An arginine lies between a phenylalanine and a proline on one strand of our target, an N-acetyltransferase from Oceanospirillales. The surrounding surface mixes charged, polar and oily side chains.

Here is the target: MTSERLEITPLRLADAGDILRLLNDADFLRFIGDRGVRTLEDACDYLRRGPLQSYSRHGIGLWRVGLRQTGAMIGVCGLLCREPLEMPDLGYALLMEFRHQGYAREASQRVLDYARDGLQLPRVLALVDPLNEDSIGLLNRLGFRPLKQLQLEAQGPSLLLLVKRLAPRSGPLRVTPAPSRGGAC

And here is the starting design, a 70-residue helical minibinder: GDDDDEEERIRKAEALARILARAYRRFKKRHGDDPEKVEEFRQMLYEMFAKDEEYTDEDIARFKAELEAA

Every structure and outcome that follows is computed, and none is measured. Each step mutates the best binder so far, the incumbent. The starting design has no dependable predicted placement on the target.

We begin with L16F in the binder's first helix, where the leucine has no contacts we can assign. Against the target, the variant is predicted to perform worse than the incumbent. The aromatic ring brings no settled placement either, so contacts cannot say why.

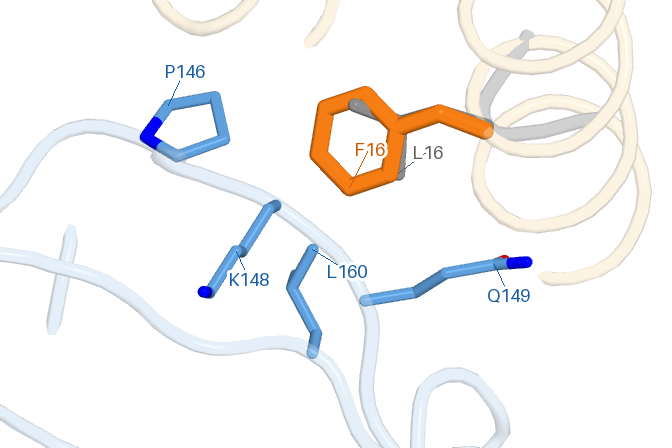
L16F near target P146, K148, Q149 and L160, with the old binder laid onto the new pose, the old side chain gray, the new one orange and the target's residues blue. These views use one predicted model apiece and draw its polar contacts as dashes; some don't hold up in repeat predictions, and the text doesn't count them.

Next comes M48Y in the second helix, where the methionine also has no known partner. The predicted outcome is a looser binder. Its position on the target stays uncertain, and we keep methionine.

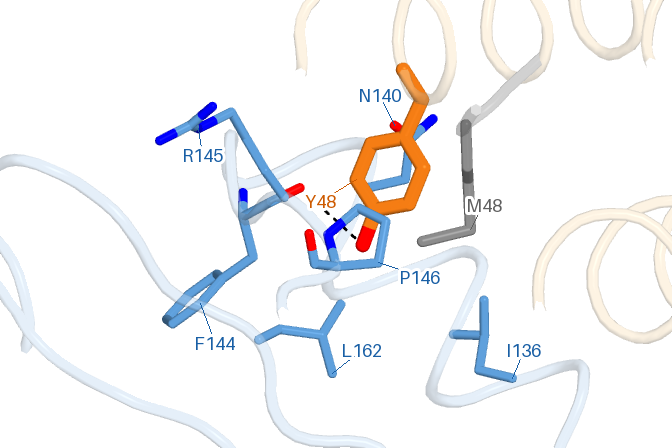
M48Y with target I136, N140, P146 and L162.

Step three combines I19W/L20M/F27K/H31Y, all first-helix positions without established contacts. If the binder takes these on, its engagement will likely be impaired. No reliable pose emerges, and we cannot divide the blame.

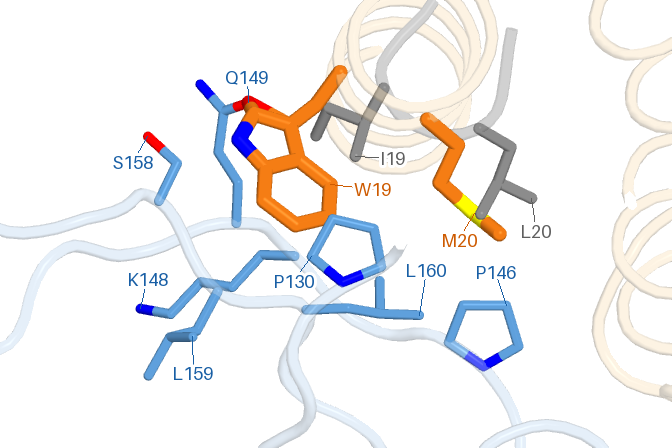
I19W/L20M with target P130, P146, Q149 and L160.

Now R26H replaces a first-helix arginine, again without assignable contacts. On the target, this is a probable large improvement. The binder acquires a credible pose, with H26 resting against target L131. A compact, mostly neutral ring plausibly suits that leucine better than a long, charged chain. R26H enters the incumbent.

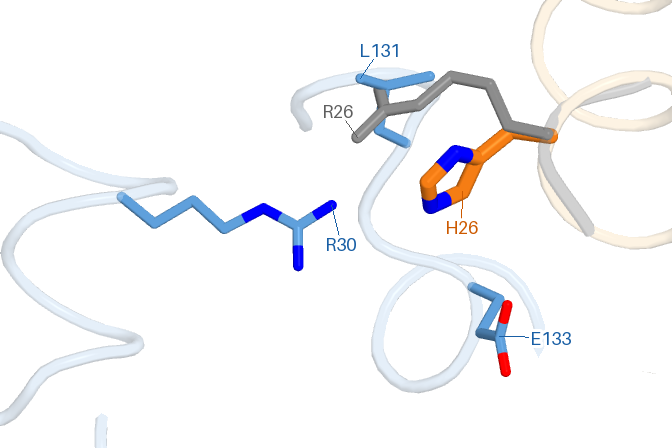
R26H with target R30, L131 and E133, the old binder laid onto the new pose.

K51R changes a second-helix lysine that makes no lasting target contact. The variant is predicted to outperform the incumbent. The arginine hydrogen-bonds to target N140 and the backbone of F144, and lies against G143 and R145. Binder D52 also settles against R145, while binder L16 leaves target K148. Arginine's flat guanidinium group can probably bridge acceptors that lysine's single amine cannot. We carry K51R forward.

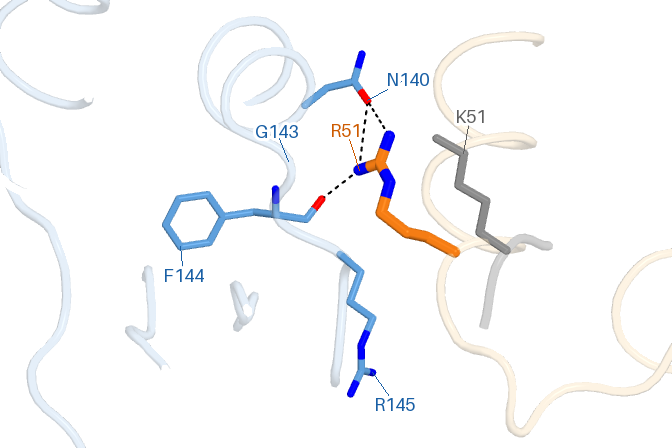
K51R with target N140, G143, F144 and R145.

Then we have R30Q/F41E/R51L/D52G. Binder R30 forms a salt bridge with target E133, which binder F41 grazes. Binder R51 makes the bonds we just saw, and D52 pairs with target R145. The prediction is a much looser binder. The pose dissolves, plausibly because several polar anchors vanish together, though none is tested alone here.

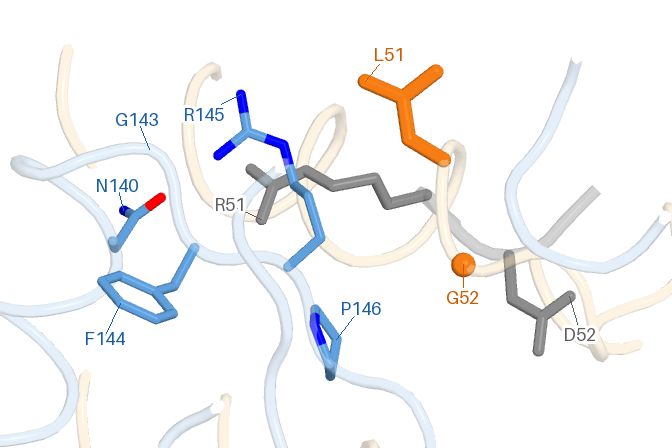
R51L/D52G with target N140, G143, F144, R145 and P146.

Step seven is I19L/H31Y/M48Y/D52T. Binder I19 nestles against target P130, Q149, L159 and L160, and H31 touches and hydrogen-bonds to E133. Binder M48 covers target I136, N140 and P146, while D52 holds R145. With these mutations, engagement will likely be severely impaired. No trustworthy placement survives, and with so much of the interface altered, the cause remains open.

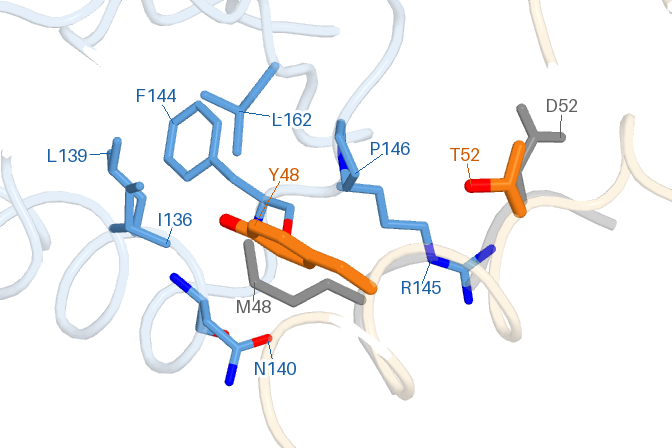
M48Y/D52T with target I136, N140, R145 and P146.

I60W takes us to the third helix, where the isoleucine has no persistent target contact. Here we get a probable large impairment. Tryptophan finds no partner either, and binder R51 even adds a bond to the backbone of target N140. The contacts do not explain the loss, although the bulky ring might disturb the binder's own fold.

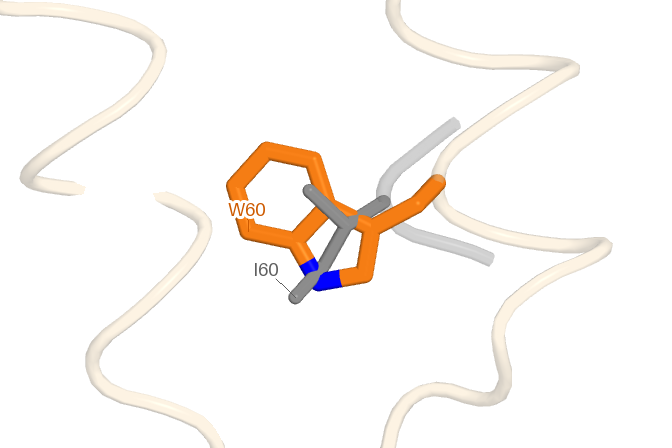
I60W, with no target residue close enough to draw.

L16I alters a leucine that now leans on target P146 and L147. The variant is predicted to perform on par with the incumbent. Isoleucine keeps both partners and adds K148. Binder E47 gains a bond to target N140, but binder L20 loses target L160, and binder K12 approaches the like charge of target R145. These shifts may cancel, and the incumbent stands.

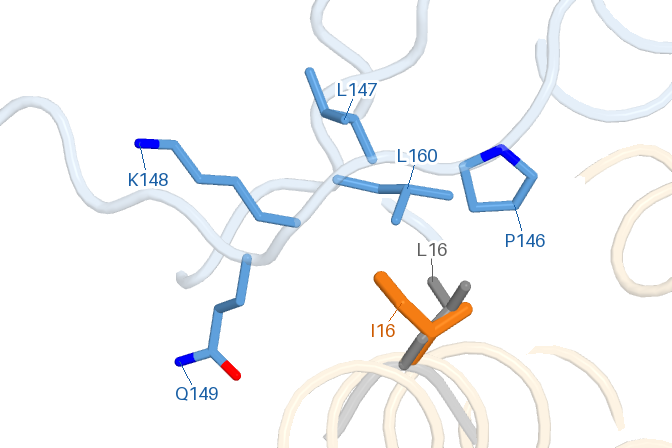
L16I with target P146, L147 and K148, the old binder laid onto the new pose.

Now we take H31Y alone, at the first-helix histidine that both bonds to and presses against target E133. The expected result is looser binding. Tyrosine keeps a hydrogen bond but loses the packing, which suggests that the smaller ring fits this glutamate more closely.

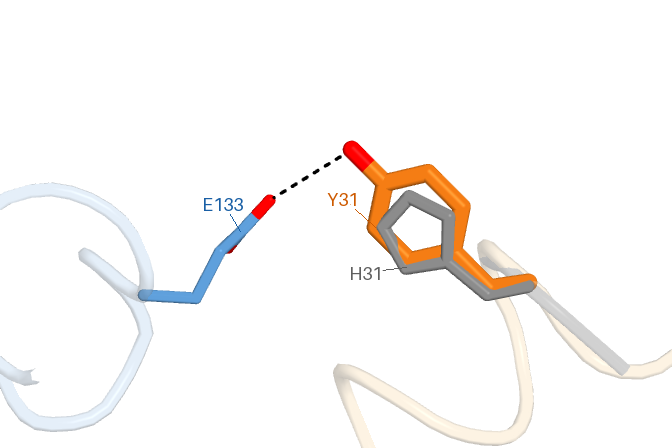
H31Y with target E133.

Step eleven is L16I/L20F/Y46E/D52N. Binder L16 contacts target P146 and L147, and L20 contacts L160. Y46, in the second helix, has no regular partner, and D52, in the following loop, forms its salt bridge with target R145. If the binder adopts this set, engagement will likely be enhanced.

I16 adds target K148, F20 spans P146 and L160, and E46 stays off the target. N52 trades the salt bridge for hydrogen bonds to R145 and the backbone of P146. Elsewhere, binder M44 takes over target I136 from M48, and R51 gains the N140 backbone, though binder R30 nears the like-charged target R30. Broader packing and the amide's ability to donate to a backbone carbonyl may both help. L16I alone was neutral, and the others are not isolated. All four join the incumbent.

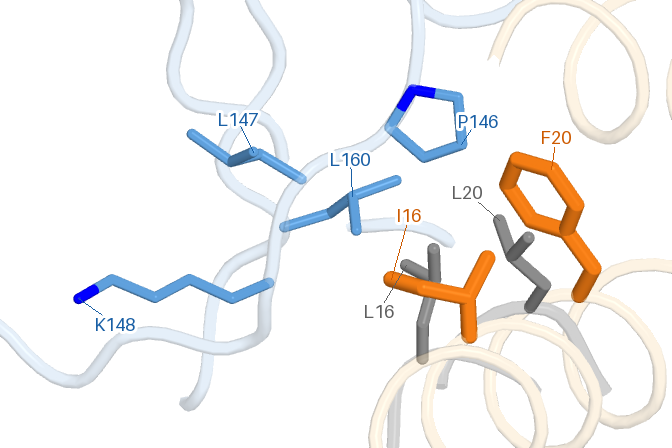
L16I/L20F with target P146, L147, K148 and L160.

R51Y replaces the arginine that bonds to target N140 and the backbones of N140 and F144. On the target, it is a probable major impairment. Tyrosine retains only packing against R145, and binder N52 loses its bond to that residue. New nonpolar contacts elsewhere do not compensate, suggesting that the arginine's hydrogen bonds are what count.

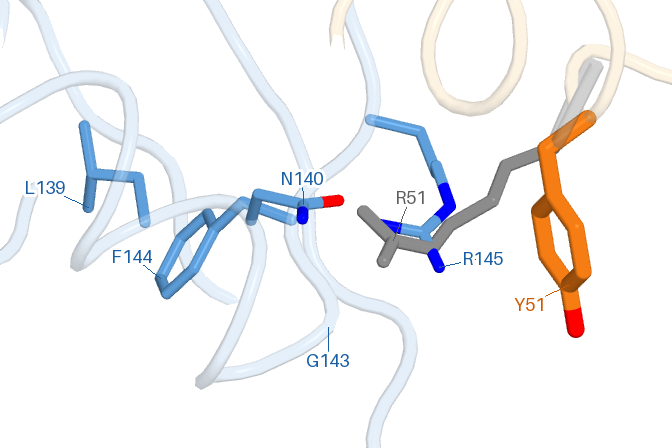
R51Y with target N140, G143, F144 and R145.

I16M changes the isoleucine lying along target P146, L147 and K148. The variant is predicted to do worse than the incumbent. Methionine exchanges L147 for L160, binder N52 loses its bond to target R145, and binder E53 pairs with target R165. Leucine and isoleucine both reach L147, so a branched aliphatic shape may suit this strand best.

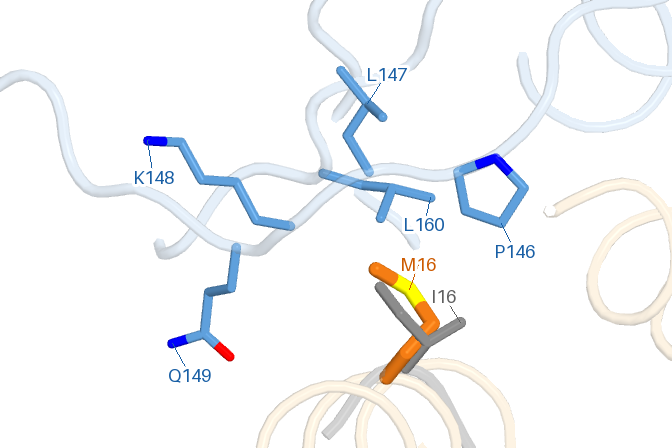
I16M with target P146, L147, K148 and L160.

E47Q concerns a second-helix glutamate that only brushes target N140. Predicted binding is about level with the incumbent's. Glutamine makes a hydrogen bond to N140, but perhaps that merely replaces one to water. We keep glutamate.

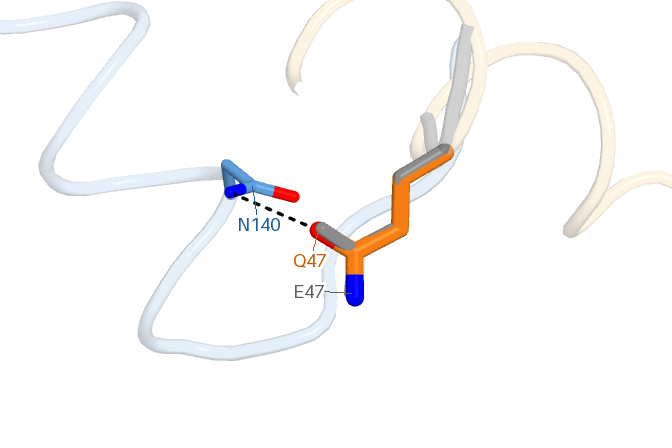
E47Q with target N140.

H26I swaps out the histidine resting on target L131. If the binder takes this on, engagement will likely be greatly impaired. The pose becomes uncertain, as it was with arginine here. Oiliness alone seems insufficient, and histidine's flat shape or polar nitrogens may matter.

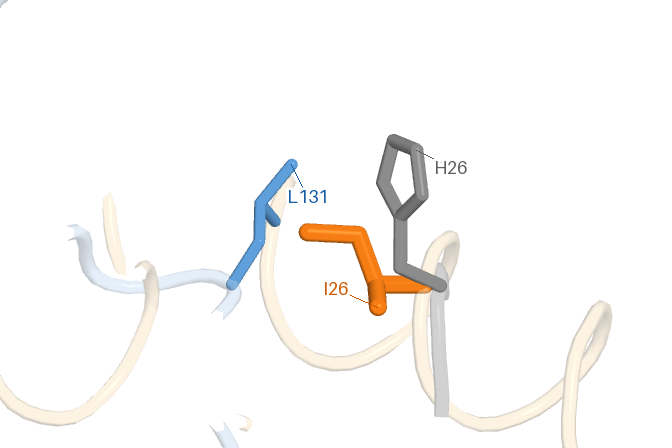
H26I with target L131, the variant laid onto the earlier design's pose.

R22W changes a first-helix arginine that also lies against target L131. It is a probable large impairment. Tryptophan touches both P130 and L131, and binder A23 and E47 gain contacts, but R51 loses its bond to the backbone of target N140. The ring may nudge the binder out of register, though the contacts hardly explain so large a drop.

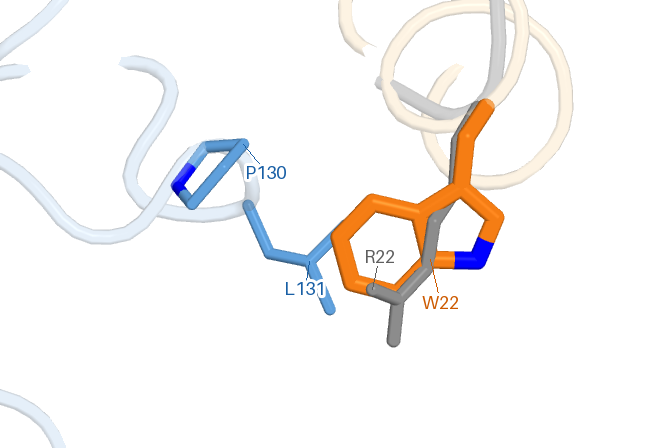
R22W with target P130 and L131.

Step seventeen is F41M/L45S/F49M/E54Y. In the second helix, F41 sits against target E133, while L45 and F49 skim I136 and P146. Binder E54, in the loop, skims target R145. The variant is predicted to perform far worse than the incumbent. It has no dependable pose, perhaps because the replaced hydrophobic residues also support the binder's fold.

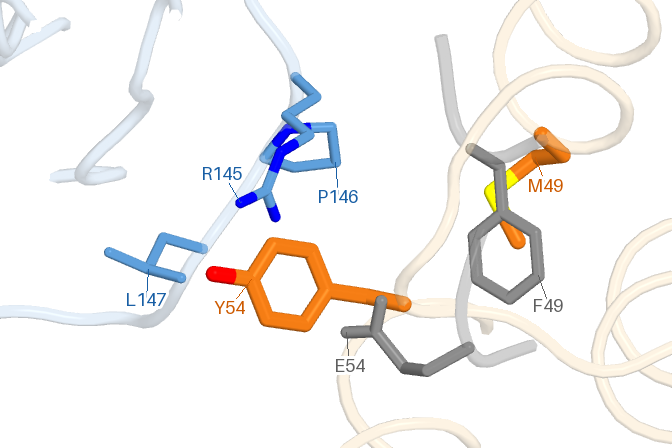
F49M/E54Y with target R145, P146 and L147, the variant laid onto the earlier design's pose.

Next is R22Y/A23P/R30M/E47H. Binder R22 rests on target L131, A23 lightly touches P130 and L131, and E47 grazes N140. Binder R30 pairs with target E133, close to the target's own R30. The forecast is much looser binding. Y22 meets P130 and L131, P23 meets P130 and I136, and H47 still only grazes N140. M30 loses the target altogether, binder H31 stops packing against E133, and N52 loses its bond to R145. The missing salt bridge and a proline within a helix are both plausible causes.

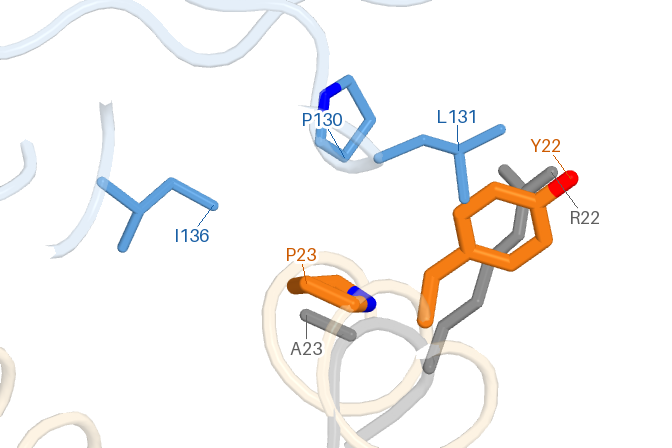
R22Y/A23P with target P130, L131 and I136.

The best design is therefore the incumbent from step eleven, carrying L16I/L20F/R26H/Y46E/K51R/D52N. It is predicted to bind far better than the start, with a confidently modelled interface.

Its sequence is: GDDDDEEERIRKAEAIARIFARAYRHFKKRHGDDPEKVEEFRQMLEEMFARNEEYTDEDIARFKAELEAA

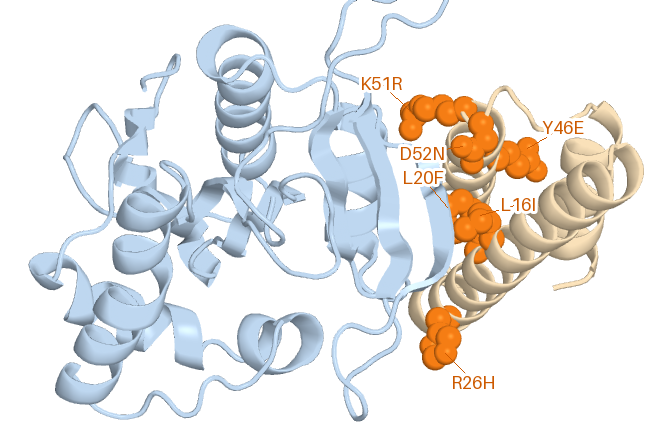
The final complex, with the target pale blue, the binder pale orange and side chains that differ from the start as orange spheres.

So what does this target want? The predictions most clearly favor histidine at binder position 26, against target L131, and arginine at 51, bonding to target N140 and the nearby backbone. Around target E133, they favor histidine at 31, in a design that also keeps R30, F27 and F41.

Along the target's P146 to K148 stretch, they favor leucine or isoleucine at binder position 16. Beside it, the best design uses I19 and F20 to cover target P130, P146 and L160, and N52 to bond with R145 and the P146 backbone. Binder M44 and M48 cover the target helix bearing I136 and N140, and position 47 tolerates glutamate or glutamine.

The predictions disfavor tryptophan at binder positions 22 and 60, tyrosine at 31, 48 and 51, isoleucine at 26, and methionine or phenylalanine at 16. Extra contacts do not reliably help, and the modelled interface fares best when its existing hydrogen bonds and close fit are preserved.